# Antibody side chains on an acidic, aromatic face of Immunity protein 53

The binder covers a surface of Immunity protein 53, from Streptosporangiaceae, where aromatic side chains on strands and a short helix lie among loops rich in aspartate and glutamate. The binder is an antibody Fv with a heavy chain (HC) and a light chain (LC). All structures and outcomes described here are model predictions, not experimental findings.

Target sequence: MLQDRRRDAIRMLDESDRPHLYWHGVDDDGHVWLFETVIDDGGEYWPVRHAELGSDGLARRYSWSHLEDEHGFLAEGPIYPDDFGLNSLTAEEFGTLWDALSQ

Starting design: VH: QVQLQESGPGLVKPSETLSLTCAVSGHSISSSYFWGWIRQPPGRGLEWIGSIYRGGKTVTNPSLKSRATISVDTSKNQFSLKLNSVTAADTAVYYCARRRFPLPRLAYWGQGTLVTVSS VL: DIQLTQSPSFLSASVGDRVTIICRASQGGLGTVAWYQQKPGKAPKLLIYAASRLQSGVPSRFSGSGSGTEFTLTISSLQPEDFATYYCQQSSKRQWTFGQGTKVEIK

Predicted starting complex, target first:
């Protein structure tokens, strides 16, 4: 199925030796976004995990093991940290925030 | 509901500057949304011109980079395109559009305005 | 940059036909496409994003699929209002590109 192929491709990228970089930003609705990205062969930053924290306090997390649910899905294309004005996070900062959103 | 409306002269002489404005209503342009320009020569396909992002950063189609300037006027809730040194090849319908952070898709488009480059 | 080639460039079909439009990318990868419908004198309208997801308000007869270098838009039962030109658009690179378009004519 198409989901199985996307899941496998993202998992392969996530489990590769390529650098992982972590970002956060706020969208136009005040929602906080967290991204874990891996740089592909073409130099694009591909999300392998992302989380959204809405202004209502509802958190949503996506990864290759949880690509989609009734609320959304893992980001569908590369992100461009410079163009989007994203701020970098350390792996530790991201992990702390990610785990805090497990509920 | 966000609405986008292009405005500007319909006729521009060769070698002059094409100047267009997109008025945004129903949403503040100073938000984290991303604003862009796309054009379509008569009977032909769509060409992305460029976008302006949060903080005033722009990204422009390399084929137009030396001639195209995109800017924002937050007090008027407008963004603009200037295209210098136009030729007949710049005759097209010009659209403004909004890209929602961080999504790589264009859900909101203006109605488009035809600009003809002719003596 | 990524070049997109659509096939066919033109097609003519009857109401009720199943229509398939192909978009091929010059480079593969994790990238997806969006599909737009444009009627004469109107701005493009988003139909499909992320290769297969239906935009809100778009009839369910439209569907999308594909990955890597080949993507398809399918109209399961063509309707008179589906007379239009269809464009694919890639978002795998900073520079966005569109396919050259496919004009669908109703017999």
């Amino acid at each position: 199925m198409l989901q199985d192929r996307r899941r496998d491709a993202i998992r392969m990228l996530d489990e590769s030796d390529r650098p992982h970089l972590y970002w956060h930003g706020v969208d136009d609705d005040g929602h906080v976004w967290l991204f874990e990205t891996v740089i592909d062969d073409g130099g694009e930053y591909w999300p392998v995990r992302h989380a959204e924290l809405g202004s209502d306090g509802l958190a949503r997390r996506y990864s290759w093991s949880h690509l989609e649910d009734e609320h959304g899905f893992l980001a569908e294309g590369p992100i461009y940290p410079d163009d989007f004005g994203l701020n970098s996070l350390t792996a530790e900062e991201f992990g702390t925030l990610w785990d805090a959103l497990s509920q | 509901q966000v609405q986008l409306q292009e405005s500007g002269p319909g006729l521009v002489k060769p070698s002059e500057t094409l100047s267009l404005t997109c008025a945004v209503s129903g949403h503040s342009i100073s938000s984290s949304y991303f604003w862009g320009w796309i054009r379509q020569p008569p009977g032909r396909g769509l060409e992305w011109i460029g976008s302006i992002y949060r903080g005033g950063k722009t990204v422009t189609n390399p084929s137009l980079k030396s001639r195209a300037t995109i800017s924002v006027d937050t007090s008027k809730n407008q963004f603009s395109l200037k295209l210098n040194s136009v030729t007949a090849a710049d005759t097209a319908v010009y659209y403004c559009a909004r890209r929602r952070f961080p999504l790589p898709r264009l859900a909101y488009w203006g109605q488009g305005t035809l600009v003809t480059v002719s003596s | 940059d990524i070049q997109l080639t659509q096939s066919p460039s033109f097609l003519s079909a009857s109401v009720g036909d199943r229509v398939t439009i192909i978009c091929r990318a010059s480079q593969g990868g994790l990238g997806t496409v969006a599909w737009y419908q444009q009627k004469p004198g109107k701005a493009p309208k988003l139909l499909i994003y992320a290769a297969s997801r239906l935009q809100s308000g778009v009839p369910s007869r439209f569907s999308g699929s594909g990955s890597g270098t080949e993507f398809t838009l399918t109209i399961s039962s063509l309707q008179p209002e589906d007379f239009a030109t269809y464009y694919c658009q890639q978002s795998s690179k900073r520079q966005w590109t569109f396919g050259q378009g496919t004009k669908v004519e109703i017999k």

Numbering is sequential along each chain and follows no antibody scheme. Binder residues carry the prefix HC or LC, and unprefixed residues belong to the target.

At the start, HC F101 and HC P102 in CDR-H3 rest on the strand residues W33 and F35, while HC F34 and HC Y53 meet the helix residues D83 and F84. LC R53 forms a salt bridge with E68, and LC R94 forms one with D83. Each candidate is built from and compared with the current lead, which is initially the starting design.

## 1. HC S31G and HC P104K

HC S31 in CDR-H1 lies against D28, and HC P104 in CDR-H3 against E76. Replacing them with glycine and lysine is predicted to be beneficial, and the candidate becomes the current lead.

The backbone of HC G31 hydrogen bonds to D28. HC K104 runs along E76 and G77 and hydrogen bonds to the backbone of P78. Glycine may let its loop settle closer, and a flexible, positive side chain plausibly suits the acidic surroundings, but their contributions cannot be separated.

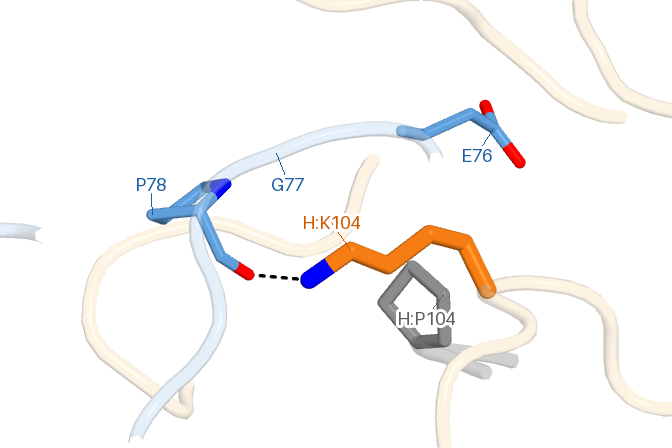
HC P104K is shown near E76, G77 and P78, with the old side chain in gray, the new one in orange and target residues in blue. These views use one predicted model apiece and draw its polar contacts as dashes; the text counts only contacts that most of the models share.

## 2. HC F34Y

In the current lead, HC F34 in CDR-H1 contacts F84. The prediction for tyrosine is beneficial, so this replacement is also carried forward.

HC Y34 keeps the F84 contact and both touches and hydrogen bonds to D83. The added hydroxyl probably helps by giving the aspartate a partner without sacrificing aromatic packing.

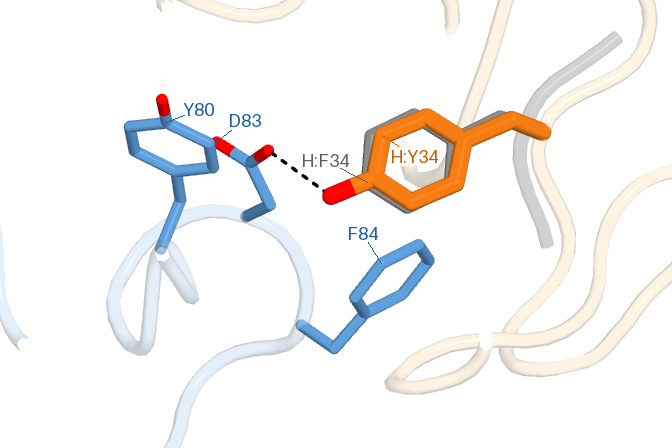
HC F34Y is shown with Y80, D83 and F84.

## 3. HC R100F and LC R53K

HC R100 in CDR-H3 forms a salt bridge with D27. LC R53 in CDR-L2 forms one with E68 and leans on F73. Together, the replacements are predicted to be strongly deleterious, and the current lead stands.

The candidate cannot be placed reliably on the target, so its contacts are unknown. Phenylalanine cannot pair with an acid and lysine has less reach than arginine, so either could contribute.

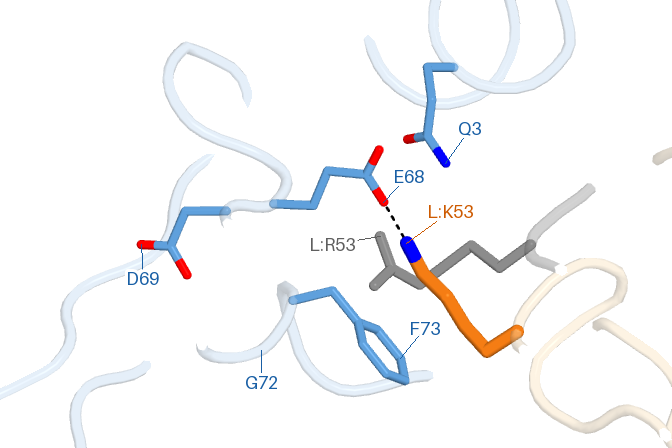
LC R53K is shown with nearby target residues, including E68 and F73.

## 4. LC S52D and LC R94V

LC S52 in CDR-L2 hydrogen bonds to Q3. LC R94 in CDR-L3 pairs with D83, lies against Y80 and bonds to that tyrosine through its own backbone. This candidate is predicted to be strongly deleterious and is set aside.

LC D52 touches L2 instead of Q3, LC V94 only grazes D83, and HC Y34 loses its hold on D83 as well. Depriving that aspartate of partners is a likely cost, though the added negative charge may also matter.

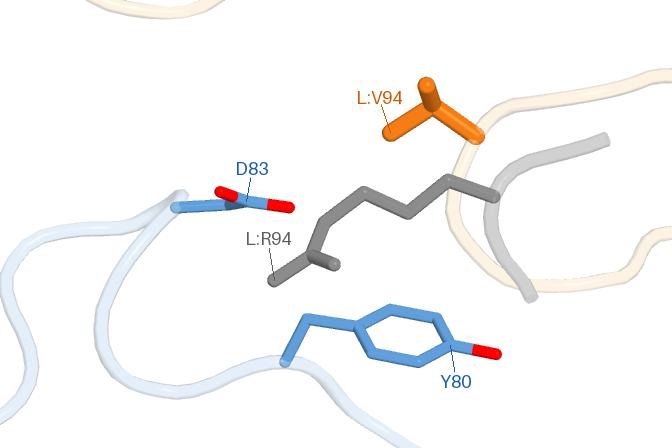
LC R94V is shown with Y80 and D83.

## 5. LC Y49L and LC R53Y

The framework residue LC Y49 shares F73 with LC R53, which also pairs with E68. A strongly deleterious effect is predicted for the two replacements, and neither is kept.

Both new side chains still reach F73, but the E68 salt bridge is gone. Contact with F73 alone appears insufficient: the charge pair, the original aromatic packing or both may be needed.

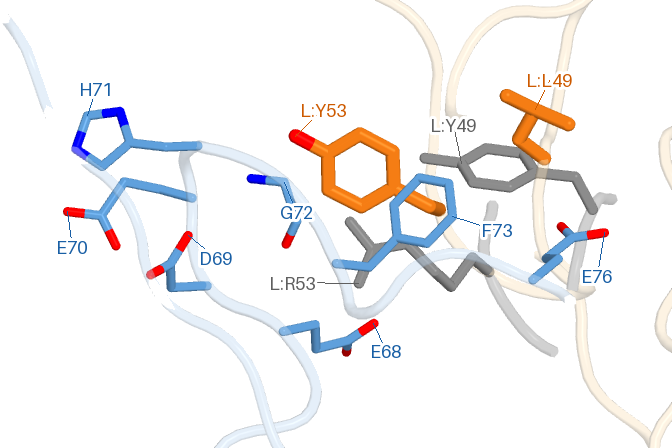
LC Y49L and LC R53Y are shown along the target stretch that includes E68, F73 and E76.

## 6. HC Y53K and LC Y49N

HC Y53 in CDR-H2 covers D83 and F84, and LC Y49 sits against F73. Exchanging both tyrosines is predicted to be strongly deleterious, leaving the current lead in place.

HC K53 and LC N49 touch the same residues as their predecessors, so the contacts explain little. Broad rings may simply cover the target's phenylalanines better than a thin lysine or a small amide does.

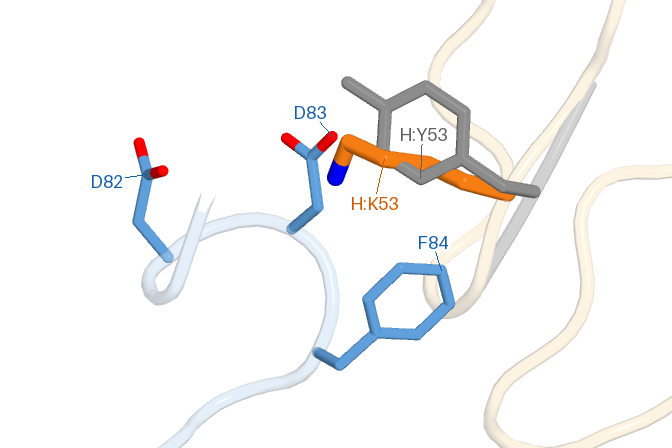
HC Y53K is shown with D82, D83 and F84.

## 7. HC S32T and LC A50L

HC S32 in CDR-H1 touches F84. LC A50 in CDR-L2 fits against F73 and E76, with its backbone hydrogen bonded to E76. Enlarging both is predicted to be strongly deleterious, and the candidate is dropped.

HC T32 adds contact with D27, while LC L50 reaches R6 but loses the backbone bond. The extra bulk may crowd positions that already sit close to the target.

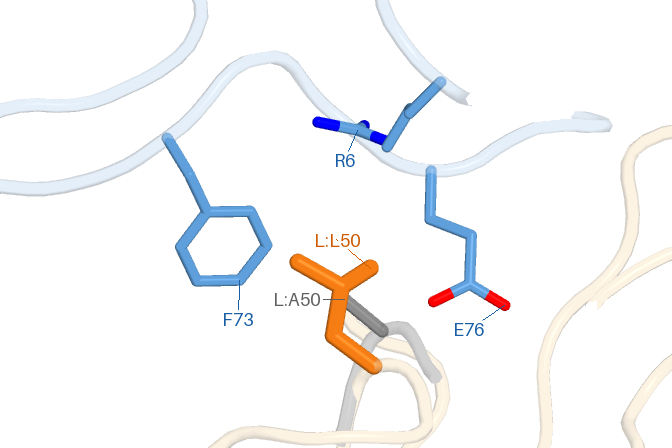
LC A50L is shown with R6, F73 and E76.

## 8. HC L103R

HC L103 in CDR-H3 rests on F73. Arginine here is predicted to be neutral, so the current lead keeps leucine.

HC R103 retains the F73 contact, hydrogen bonds to its backbone and forms salt bridges with E52 and E76. Meanwhile, hydrogen bonds from HC Y33 to D29 and from LC T32 to E76 disappear. These losses, and the cost of stripping water from charged groups, may cancel the gains.

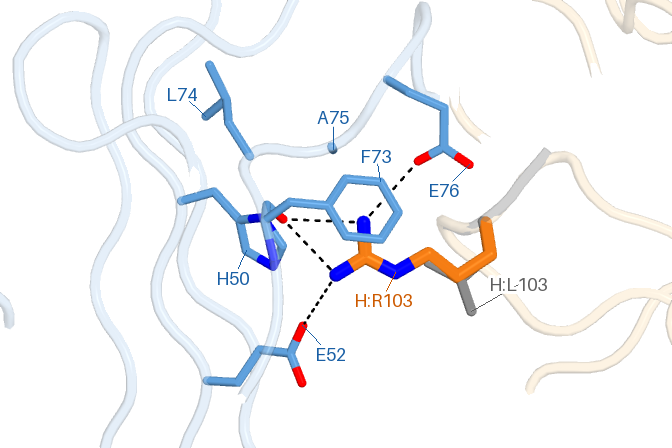
HC L103R is shown among target residues that include E52, F73 and E76.

## 9. HC Y34I and LC R94E

HC Y34 and LC R94 both engage D83, by a hydrogen bond and a salt bridge respectively. Their joint replacement is predicted to be strongly deleterious and is not adopted.

HC I34 touches only F84, and LC E94 stays on Y80 but brings a negative charge close to D83. Repulsion and the lost bonds probably outweigh a new salt bridge from HC K57 to the same aspartate.

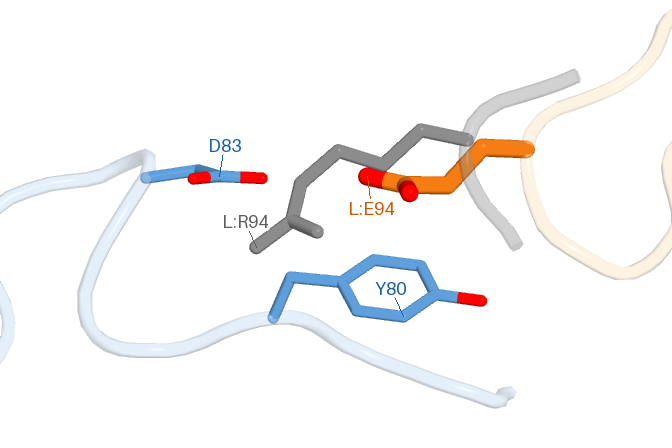
LC R94E is shown with Y80 and D83.

## 10. HC S30N

HC S30 in CDR-H1 makes only glancing contact with D28. The prediction for asparagine is neutral, and the current lead is unchanged.

HC N30 likewise just brushes D28, which suggests that the position is too peripheral for this exchange to matter.

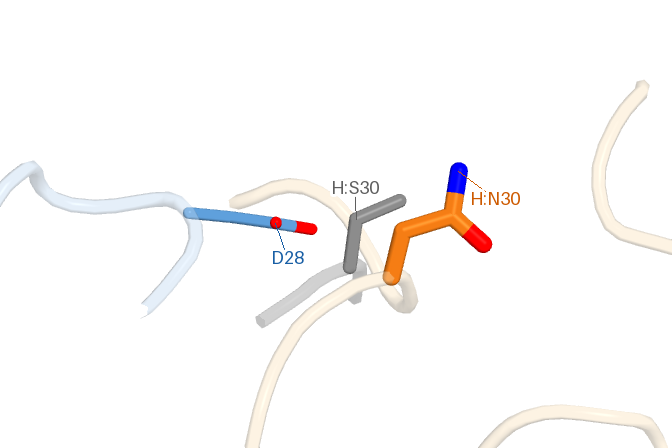
HC S30N is shown beside D28.

## 11. HC S32H and HC Y53E

HC S32 and HC Y53 both touch F84, and the tyrosine also covers D83. The combination is predicted to be deleterious and goes no further.

HC H32 contacts D27 and F84, while HC E53 keeps F84 but loses D83. Trading a ring for a carboxylate beside an acidic helix is a plausible cause, although the histidine's share is unknown.

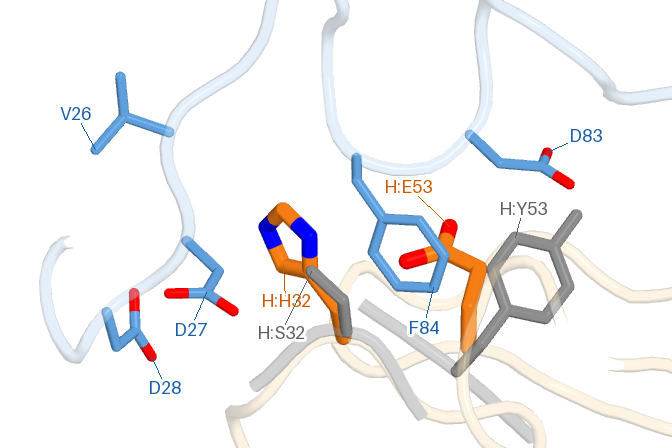
HC S32H and HC Y53E are shown with V26, D27, D28, D83 and F84.

## 12. HC F101I and LC S92L

HC F101 sits in a hydrophobic patch formed by F35, I79, F84 and L86. LC S92 in CDR-L3 skims E44, P78 and Y80. This pair of replacements is predicted to be neutral and is not carried forward.

HC I101 touches only F84, LC L92 settles on P78, and CDR-H1 gains hydrogen bonds to D28 and D29. Either these gains offset the lost packing, or the phenylalanine matters less than its contacts suggest.

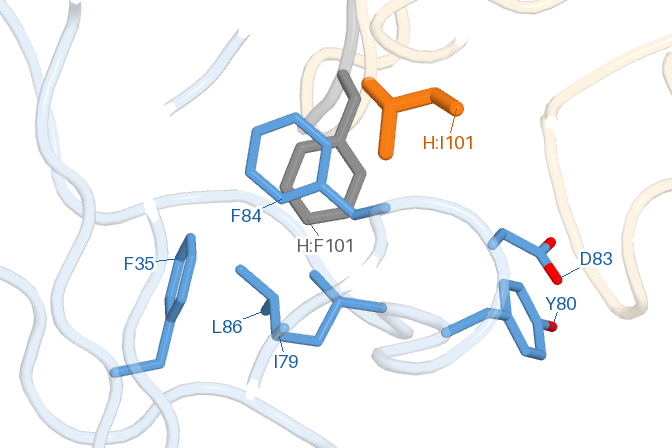
HC F101I is shown among target residues that include F35, I79, F84 and L86.

## 13. HC F101R and LC L30F

HC F101 occupies the same hydrophobic patch, while LC L30 in CDR-L1 contacts A9, L13 and W46. Here the predicted effect is strongly deleterious, and the current lead stays.

HC R101 touches only F84, and LC F30 keeps L13 and W46 but loses A9. Isoleucine gives up the same patch contacts in a neutral candidate, so the likelier causes are a charge in nonpolar surroundings or the larger LC side chain.

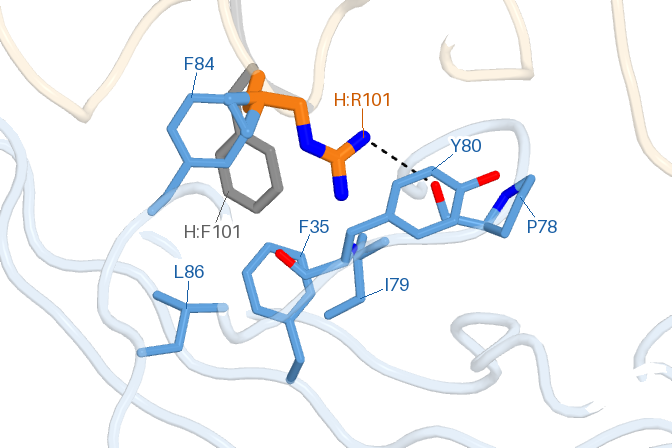
HC F101R is shown among target residues that include F35, I79, F84 and L86.

## 14. HC R54Y

HC R54 in CDR-H2 lies on F84 and hydrogen bonds to its backbone. On its own, tyrosine is predicted to be strongly deleterious, so arginine remains.

HC Y54 spreads over D83, F84 and G85 without making that bond, and HC S32 and HC Y53 lose contact with F84. The end of this acidic helix appears to favor a positive hydrogen bond donor over an additional ring.

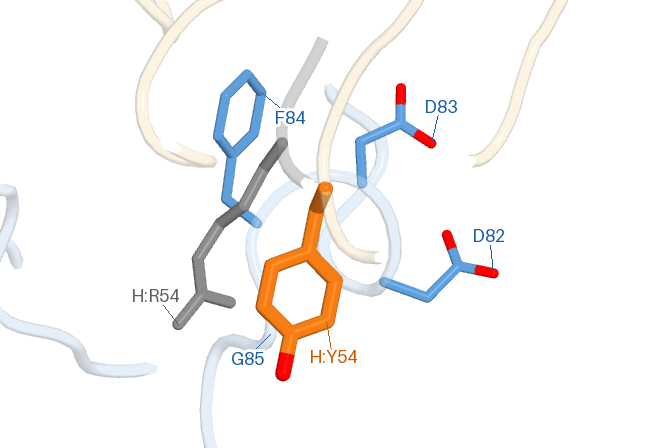
HC R54Y is shown with D82, D83, F84 and G85.

## 15. HC Y34F and LC S92A

HC Y34 bonds to D83 and touches F84, whereas LC S92 has only marginal contacts. Removing both hydroxyls is predicted to be strongly deleterious, and the candidate is discarded.

HC F34 keeps F84 but loses D83, and LC A92 remains at the fringe of P78 and Y80. The tyrosine hydroxyl is the likelier loss, since candidate 2 isolates its benefit, but a cost from alanine is not excluded.

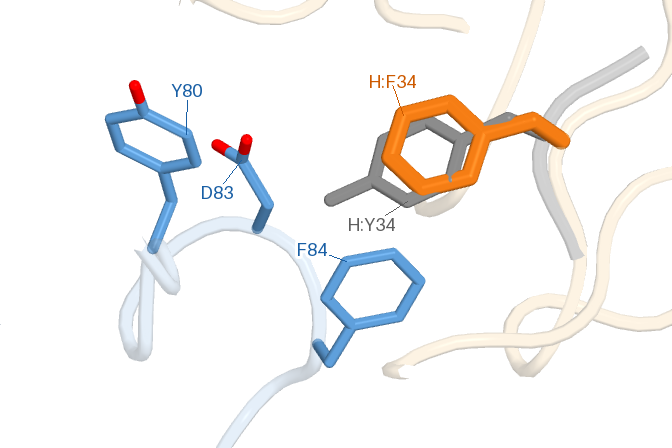
HC Y34F is shown with Y80, D83 and F84.

## 16. LC R53N and LC R94P

LC R53 and LC R94 form salt bridges with E68 and D83 respectively. Replacing both is predicted to be strongly deleterious, and the current lead holds.

No dependable arrangement of the complex emerges, so new contacts cannot be assigned. Losing two charge pairs is a plausible reason, and proline may also distort CDR-L3.

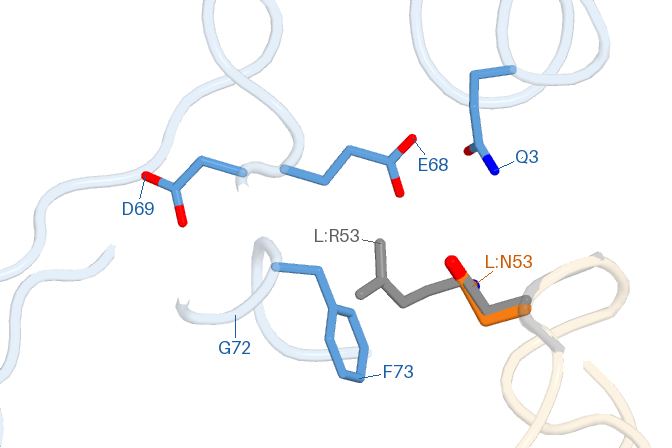
LC R53N, with the variant laid onto the earlier design's pose, is shown near Q3, E68, D69, G72 and F73.

## 17. LC S92E

LC S92 lies just within reach of E44, P78 and Y80. Glutamate is predicted to be neutral and is not retained.

LC E92 rests against P78. Its carboxylate may stay exposed to water, which would explain why an acid is tolerated at this edge of an acidic surface.

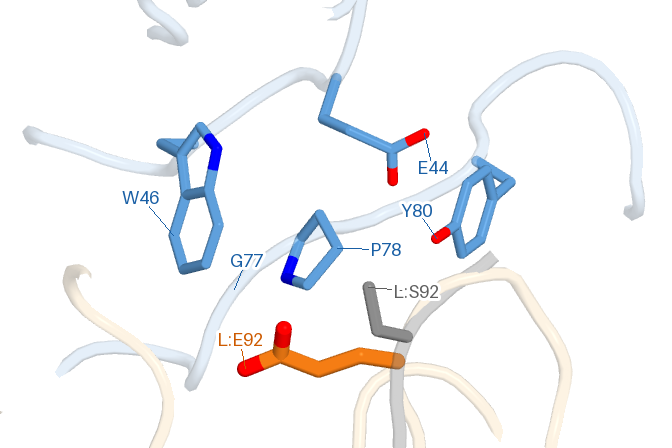
LC S92E is shown with E44, W46, G77, P78 and Y80.

## 18. HC V59H and HC L103R

HC V59 in CDR-H2 has no consistent contact with the target, and HC L103 rests on F73. The two replacements together are predicted to be beneficial, and both enter the current lead.

HC R103 again pairs with E52 and E76 and bonds to the F73 backbone, while HC H59 scarcely reaches D83. HC S32 gains hydrogen bonds to D27 and W33. Because the arginine alone is neutral, histidine appears to make the difference, by itself or in combination. Its faint contact does not explain the gain, which may be indirect.

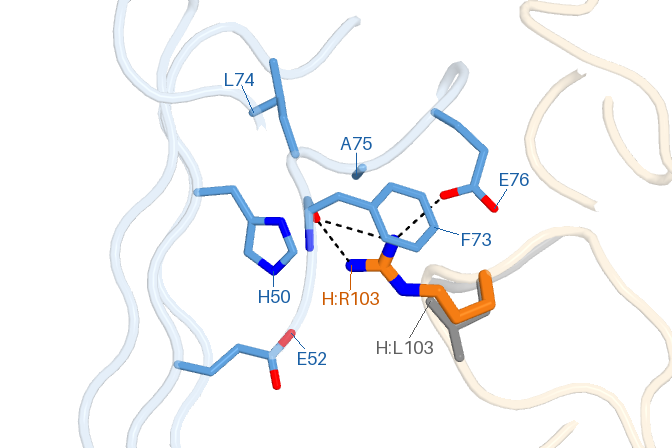
HC L103R is shown with H50, E52, F73, L74, A75 and E76.

## The final design and what the predictions favor

Candidate 18 is the best design overall and is predicted to be far better than the start. It carries HC S31G, HC F34Y, HC V59H, HC L103R and HC P104K, with the LC unchanged.

Final design: VH: QVQLQESGPGLVKPSETLSLTCAVSGHSISGSYYWGWIRQPPGRGLEWIGSIYRGGKTHTNPSLKSRATISVDTSKNQFSLKLNSVTAADTAVYYCARRRFPRKRLAYWGQGTLVTVSS VL: DIQLTQSPSFLSASVGDRVTIICRASQGGLGTVAWYQQKPGKAPKLLIYAASRLQSGVPSRFSGSGSGTEFTLTISSLQPEDFATYYCQQSSKRQWTFGQGTKVEIK

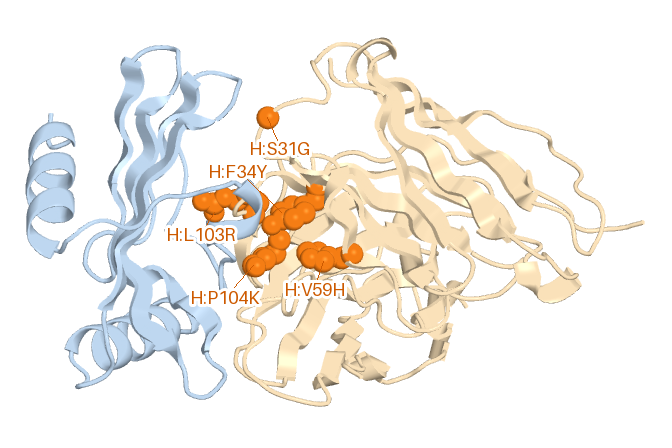
The whole final complex is shown with the target in pale blue, the binder in pale orange and the side chains that differ from the start as orange spheres.

The predictions favor a binder that covers the target's aromatic residues while offering hydrogen bond donors and positive charges to the neighboring acids. The clearest evidence comes from the helix at D82 to F84, where single replacements favor HC Y34 over phenylalanine and HC R54 over tyrosine. Paired replacements also support a ring at HC Y53 and a positive side chain at LC R94.

Around E68, F73 and E76, the favored arrangement is arginine at LC R53, a ring at LC Y49 and a small side chain at LC A50, although none is tested alone. CDR-H3 supplies nonpolar packing on W33 and F35 through HC F101 and HC P102, followed by the basic HC R103 and HC K104 at E76. Isoleucine in place of HC F101 is tolerated in one pairing, and the peripheral HC S30 and LC S92 accept some variation.

The predictions weigh against removing the partners of D83 or E68, placing acids beside D83, putting charge into the hydrophobic patch and enlarging small residues that already fit closely. They also caution against judging a design by added contacts, since even new salt bridges can leave the predicted outcome unchanged.